# Tuning a nanobody against a bacterial DUF1573 protein

The target is a bacterial protein containing DUF1573, a domain of unknown function. Its site is made mostly of β-strands, where nonpolar residues such as Phe48, Pro134 and Ile136 lie among charged ones such as Lys45, Arg116 and Lys138, some of the surface coming from adjoining loops.

Target sequence: MHVKDVLPTGDYEGSLIVKTKHDKFDQLKIPVKLTIEPDVQPNPKMIFCNFTQEGTESKNFDVSLKSMSKLAFSIESVRIEPSSLGTVVALLGSEADTHSIKIVLTPPLGSETIFRGKVTVVTKHPYCSEVIIPVIGKVGTQ

Starting nanobody: QVQLQESGGGLVQAGGSLRLSCAASGSISSDDPMGWYRQAPGKQREFVAISGGGKKLYAGSVKGRFTISRDNAKNTVYLQMNSLEPEDTAVYYCNVWKYNREYWGQGTQVTVSA

A model of the two together, with the target as the first chain:
């Protein structure tokens, strides 16, 4: 079995066909199942946030980014979208197989009680150059 | 890569209950966020509930009436809907965040009559 650098993240099924010179077994078909996961994974995978009232407090969330293959990488940039949700603090340029970032969320203004956004971390990693951390939350007592 | 199949929708009288199921293909861990959204005719799709990493979040309009739960051995998320109101009438969609992507099911219709 041969894993290619270009395979996208996902689950794959296939077969290896091995040719032999044997009279009864001139081909062997070997079933293969393969899972390709992102090497850099966040923990937690999503930020859940509940504010009790608009515009009065920020909340901090720590997220670890870990190379599952223990490959050293660095963070090139971070952003949060929409930018009105808050800021992201990260040490850029340091090489390590594990990083910690801080996501600072500010209650969104307006009448909506549910909000969504995402944090994007761009890395210098040979095949896992982007990590996305979804954010969902609400404002209010419920 | 991940396929989602909702079931359990139908017609129910106000005050009744339904249990929606969403079965996922592939491997889903308890840390992978899975959730429910709904879309009523002429309205935008709206959040209902989400579960992941040992945490749950509900829209205010359903909190106390709806419960999200998971059976990780079956790769299935559930939405128990109690005390249904006509305003809960919608197509309910399951989703999951896996591998930096969001996957959606095709939806199941829930209709609540007065």

All structures and outcomes here were computed, and none was measured in an experiment. Each trial altered the template, meaning the leading design at that point, and was compared with it. Residues are numbered sequentially along each chain, not by an antibody scheme.

## Trial 1: Asp32

With glycine in place of Asp32 in CDR1, the design came out level in the prediction. Removing the side chain ended a salt bridge to the target's Lys45. Other contacts shifted too: the binder's Phe47 and Leu57 left the target's Ile136, while its Pro33 reached Pro134 and its Lys98 paired with Asp11. These gains may have offset the losses. The template stayed the same.

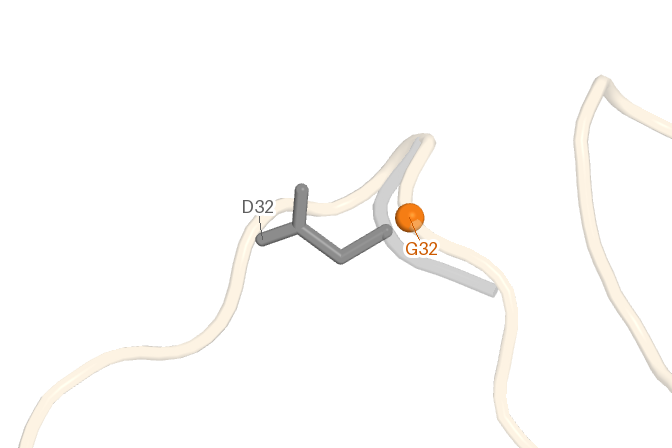
Glycine in place of Asp32, with the old binder laid onto the new pose and no target residue near enough to draw; close-ups show old side chains in gray, new ones in orange and target residues in blue. Throughout, dashed lines are the polar contacts of just the one model drawn; a bond that most other predictions lack is treated as absent in the text.

## Trial 2: Lys56 and Tyr99

Asparagine in place of Lys56 in CDR2, with arginine in place of Tyr99 in CDR3, ranked far worse and was discarded. The binder could no longer be placed reliably. Lys56 had made no lasting contact, whereas Tyr99 had rested against the target's Thr9, Gly10 and Pro38. Trading that flat ring for a flexible, charged chain is the likelier cause, though neither change was tested alone.

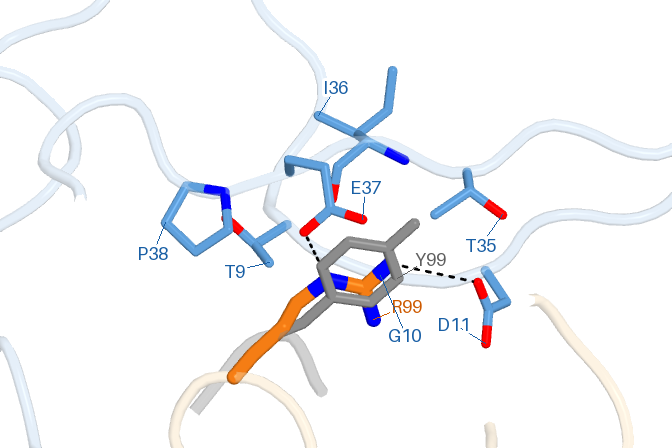
Arginine in place of Tyr99, beside the target's Thr9 to Asp11 and Thr35 to Pro38.

## Trial 3: Ser27

Tryptophan in place of Ser27 in CDR1 left the ranking essentially unchanged. The serine had only grazed the target's Asp11, and the much larger ring found no steady partner. Extra bulk apparently offered nothing without a surface to cover, and the template kept its serine.

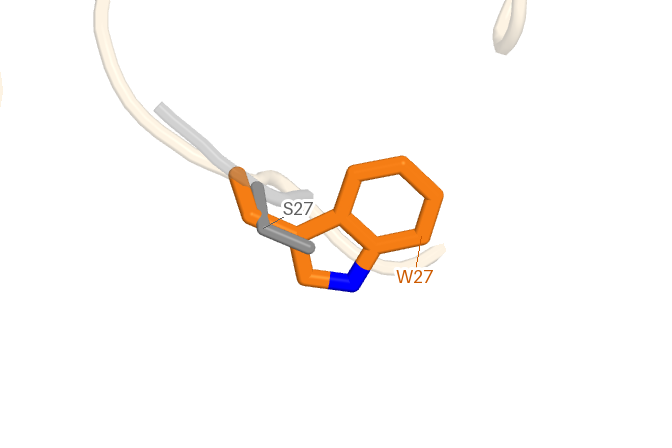
Tryptophan in place of Ser27, with no target residue near enough to draw.

## Trial 4: Ile50

Valine in place of Ile50 in CDR2 came out ahead in the prediction. Isoleucine had touched the target's Met46, Phe48 and Ile136, and valine retained the contacts with Phe48 and Ile136. Valine is similarly branched and nonpolar but one carbon smaller, so it may have fitted this hydrophobic patch more comfortably. No new contact explained the gain. This design became the template.

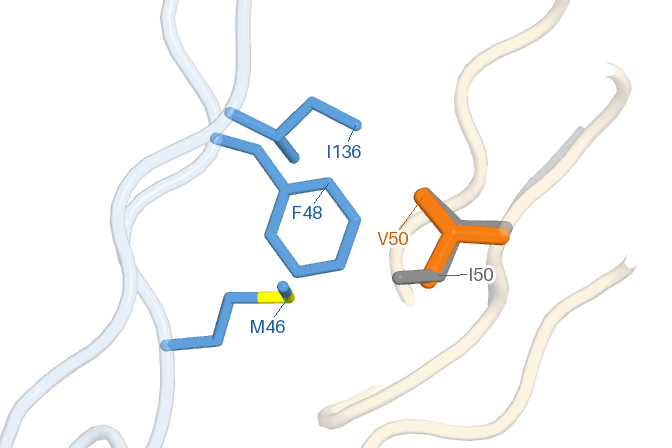
Valine in place of Ile50, with the target's Met46, Phe48 and Ile136.

## Trial 5: Ser51 and Tyr99

A design with threonine in place of Ser51 in CDR2 and phenylalanine in place of Tyr99 ranked about the same. Like serine, threonine merely brushed the target's Phe48. In this template Tyr99 had hydrogen-bonded to the target's Asp11. Phenylalanine, lacking the hydroxyl, lost Asp11 and Gly10 but still lay against Thr9, Glu37 and Pro38, suggesting that the ring mattered more than the hydrogen bond. Neither change was kept.

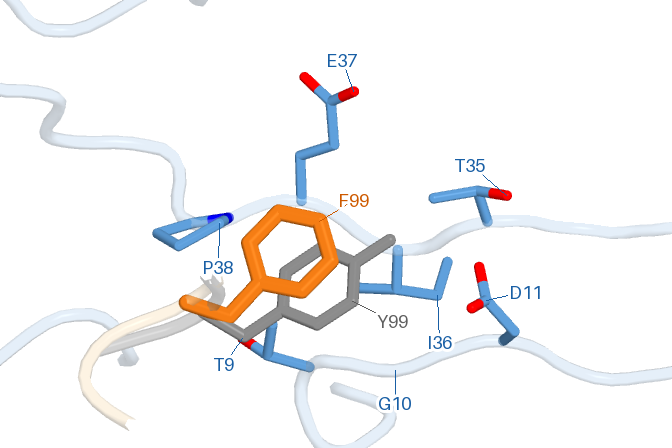
Phenylalanine in place of Tyr99, near the target's Thr9 to Asp11 and Thr35 to Pro38.

## Trial 6: Asp31

Tryptophan in place of Asp31 in CDR1 was far inferior by the score and was rejected. Both side chains lay against the target's Lys45, so the contacts did little to explain the drop. A small, acidic residue may simply have suited the neighborhood of that positive lysine better than a large, uncharged ring.

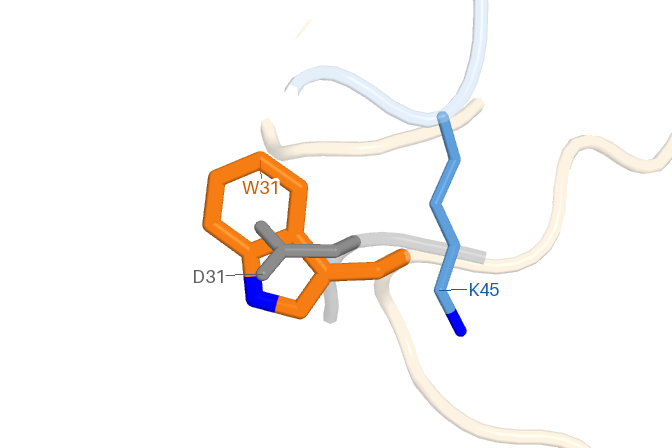
Tryptophan in place of Asp31, next to the target's Lys45.

## Trial 7: Glu102

Aspartate in place of Glu102 in CDR3 made no appreciable difference to the ranking. Glutamate had formed a salt bridge with the target's Arg116, which the shorter aspartate hardly reached. The binder's Val50 also lost touch with the target's Ile136. The salt bridge therefore seemed to contribute little, as is common when charged groups remain exposed to water. The template was unaltered.

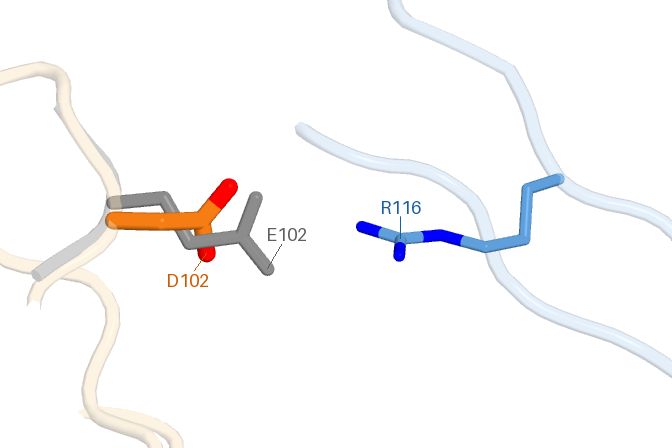
Aspartate in place of Glu102, near the target's Arg116.

## Trial 8: Pro33

With tryptophan in place of Pro33 in CDR1, the design ranked worse. Tryptophan met the target's Met46 just as proline had, with no new partner to show for its size, and the framework's Lys63 lost a contact with the target's Gln142. Proline's compact ring restrains the backbone and may have helped shape the loop. It stayed in the template.

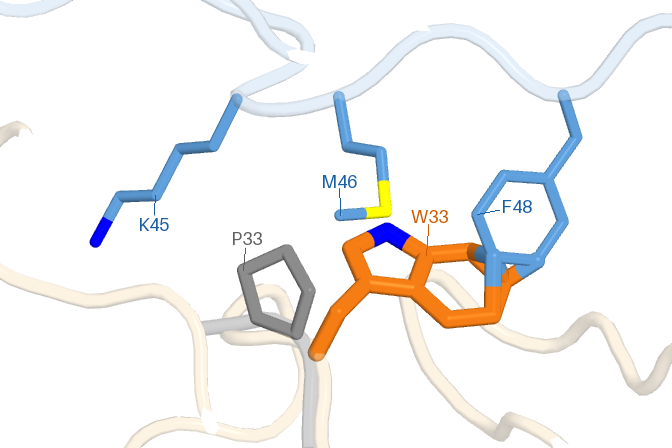
Tryptophan in place of Pro33, with the target's Lys45, Met46 and Phe48.

## Trial 9: Gly26 and Ser51

Lysine in place of Gly26 in CDR1, together with proline in place of Ser51, came out far behind in the prediction and gave no dependable model of the complex. The original residues had only skimmed the target, Gly26 at Asp11 and Ser51 at Phe48, which points to a problem in the binder's own shape. Proline could have distorted CDR2, or lysine could have disfavored a bend that glycine allowed. The trial could not separate these possibilities, and both changes were dropped.

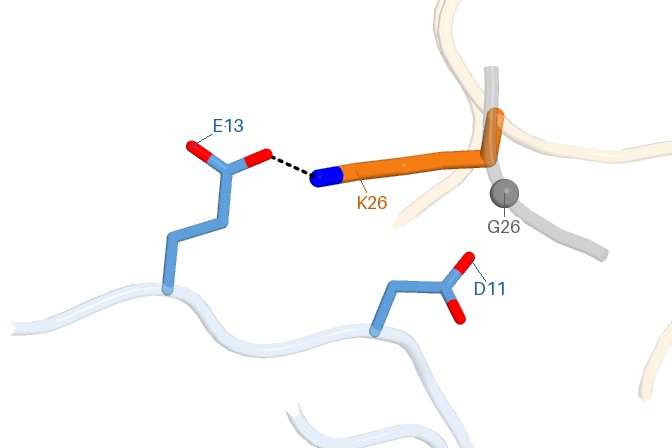
Lysine in place of Gly26, near the target's Asp11 and Glu13.

## Trial 10: Asp32 and Leu57

Tyrosine in place of Asp32 and isoleucine in place of Leu57 in CDR2 together ranked on a par with the template. Tyrosine leaned against the target's Lys45 where aspartate had formed a salt bridge. Isoleucine kept leucine's contacts with the target's Phe48, Ile136 and Gly137 but missed Lys138. As in trial 1, the binder's Pro33 reached the target's Pro134 and its Lys98 paired with Asp11, perhaps compensating. Neither change was adopted.

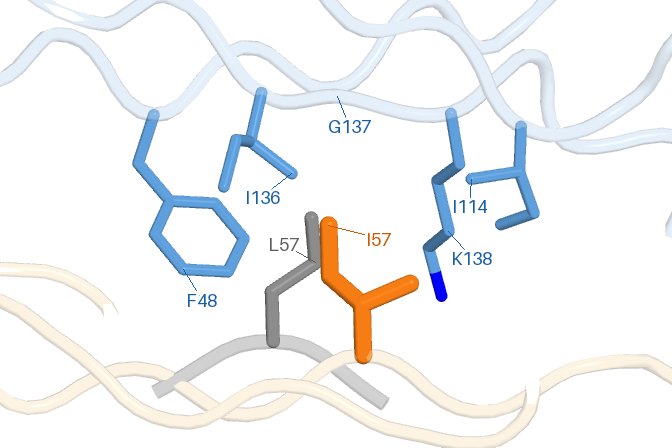
Isoleucine in place of Leu57, with the target's Phe48, Ile114 and Ile136 to Lys138.

## Trial 11: Ser29 and Leu57

The design with tyrosine in place of Ser29 in CDR1 and methionine in place of Leu57 was superior by the score. Serine had scarcely met the target's Lys45, whereas tyrosine lay against the target's Glu37 and hydrogen-bonded to it. Nearby, the binder's Ser27 gained a hydrogen bond to the target's Thr35, and its Asp31 a salt bridge to Lys45. Flexible, nonpolar methionine preserved all of leucine's contacts. The visible gains were in CDR1, but credit could not be assigned to either change alone. Both entered the template.

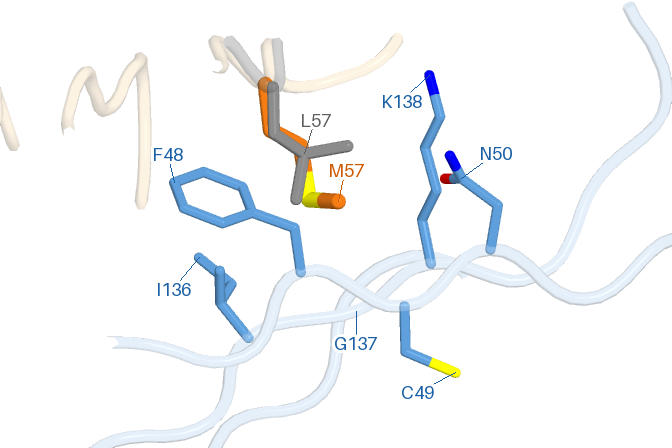
Methionine in place of Leu57, with the target's Phe48 to Asn50 and Ile136 to Lys138.

## Trial 12: Gly26 and Tyr99

Asparagine in place of Gly26, with phenylalanine in place of Tyr99, came out about even in the prediction. Asparagine made a hydrogen bond to the target's Asp11, while phenylalanine gave one up and shifted from Gly10 and Pro38 toward Thr35 and Glu37. The binder's Ser27 and Tyr29 lost their newly made contacts, so those interactions appeared replaceable. The template remained as it was.

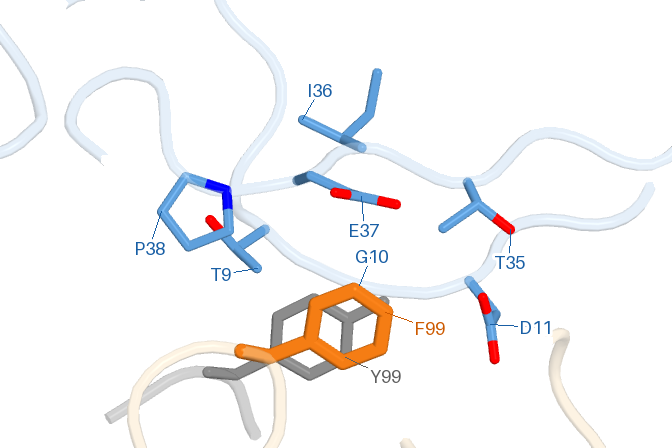
Phenylalanine in place of Tyr99, alongside the target's Thr9 to Asp11 and Thr35 to Pro38.

## Trial 13: Trp97 and Glu102

Phenylalanine in place of Trp97 and tryptophan in place of Glu102, both in CDR3, ranked better. The smaller ring at 97 still covered the target's Ile132 and Pro134. At 102, the salt bridge to the target's Arg116 gave way to nonpolar contact with Met46 and Pro134. Burying that surface plausibly outweighed an ion pair that had looked dispensable in trial 7, and the smaller neighbor may have made room. Both changes were carried forward.

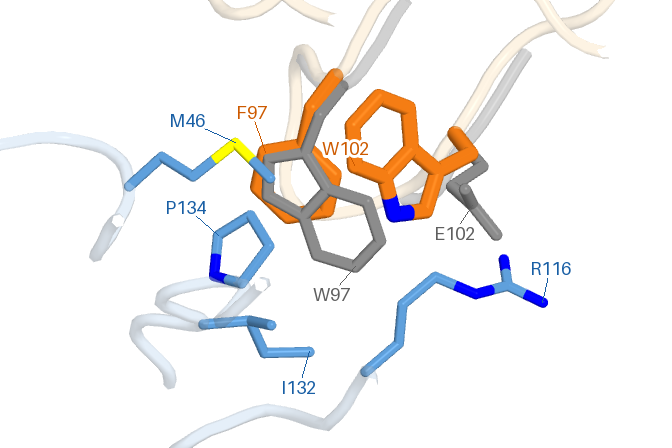
Phenylalanine in place of Trp97 and tryptophan in place of Glu102, with the target's Met46, Arg116, Ile132 and Pro134.

## Trial 14: Tyr99 and Trp102

Phenylalanine in place of Tyr99, combined with glutamate in place of Trp102, came out behind in the prediction. Glutamate restored the salt bridge to the target's Arg116 but surrendered the contacts with Met46 and Pro134. Phenylalanine stayed on the tyrosine's patch without its hydrogen bond to the target's Asp11. Since phenylalanine at 99 had been tolerated in earlier pairings, losing the tryptophan was the more probable cause. The template was retained.

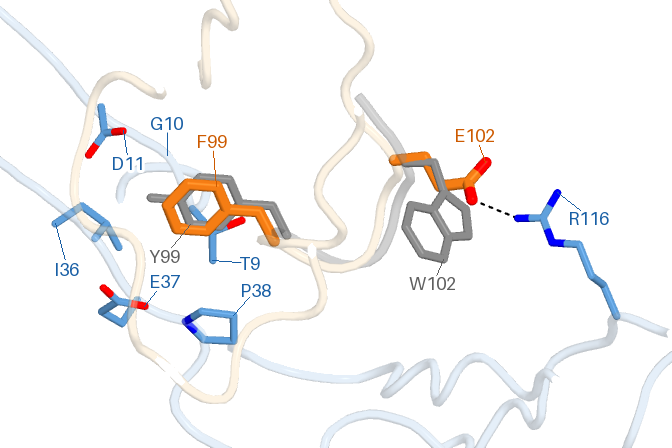
Phenylalanine in place of Tyr99 and glutamate in place of Trp102, with the target's Thr9 to Asp11, Ile36 to Pro38 and Arg116.

## Trial 15: Lys98

With proline in place of Lys98 in CDR3, the design ranked far worse, and its position on the target became uncertain. Lysine had formed a salt bridge with the target's Glu37, despite lying near the like-charged Lys45. Proline removed that bridge and may also have bent the backbone between the binder's Phe97 and Tyr99, both of which touched the target. The change was not kept.

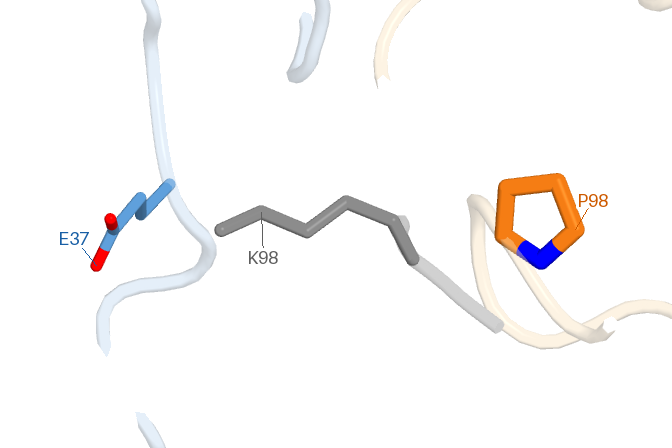
Proline in place of Lys98, near the target's Glu37.

## The resulting design

The best design overall came from trial 13, carrying Tyr29, Val50, Met57, Phe97 and Trp102. It ranked far better than the start and had a confidently predicted interface, although whether it really binds is unknown.

Final nanobody: QVQLQESGGGLVQAGGSLRLSCAASGSIYSDDPMGWYRQAPGKQREFVAVSGGGKKMYAGSVKGRFTISRDNAKNTVYLQMNSLEPEDTAVYYCNVFKYNRWYWGQGTQVTVSA

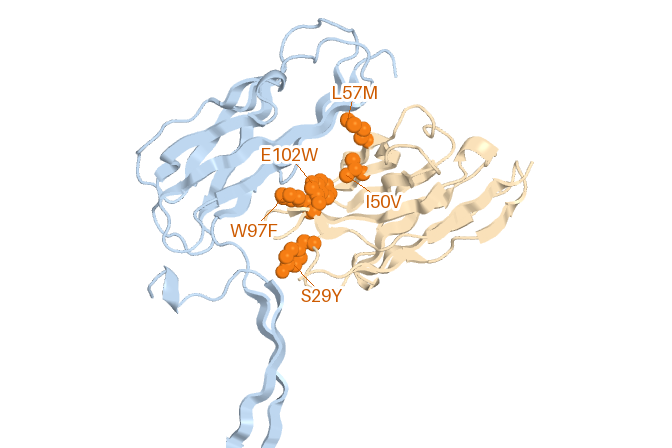
The final complex, with the target in pale blue, the binder in pale orange and side chains that differ from the start as orange spheres.

## What this target wants from a binder

The predictions favored well-fitted nonpolar side chains over the target's hydrophobic strands. The binder's Val50 and Met57 covered the target's Phe48 and Ile136, supported by framework Phe47 at Ile114 and Ile136. Its Phe97 covered the target's Ile132 and Pro134, and its Trp102 spanned Met46 and Pro134. Of the retained changes, only valine at 50 was shown to help on its own.

Around that core, the modelled interface favored an aromatic ring at binder position 99, near the target's Thr9 and Pro38, and a compact proline at 33. Polar support came from the binder's Asp31 at the target's Lys45, Tyr29 and Lys98 at Glu37, and framework Tyr37 at Arg116. The salt bridges from binder positions 32 and 102 appeared expendable.

The predictions argued against tryptophan at binder positions 31 and 33 and proline at 98. Arginine at 99 with asparagine at 56, and proline at 51 with lysine at 26, fared badly as pairs. Larger side chains featured in better-ranked designs where they reached new target surface without apparently disturbing the loops that held the other contacts.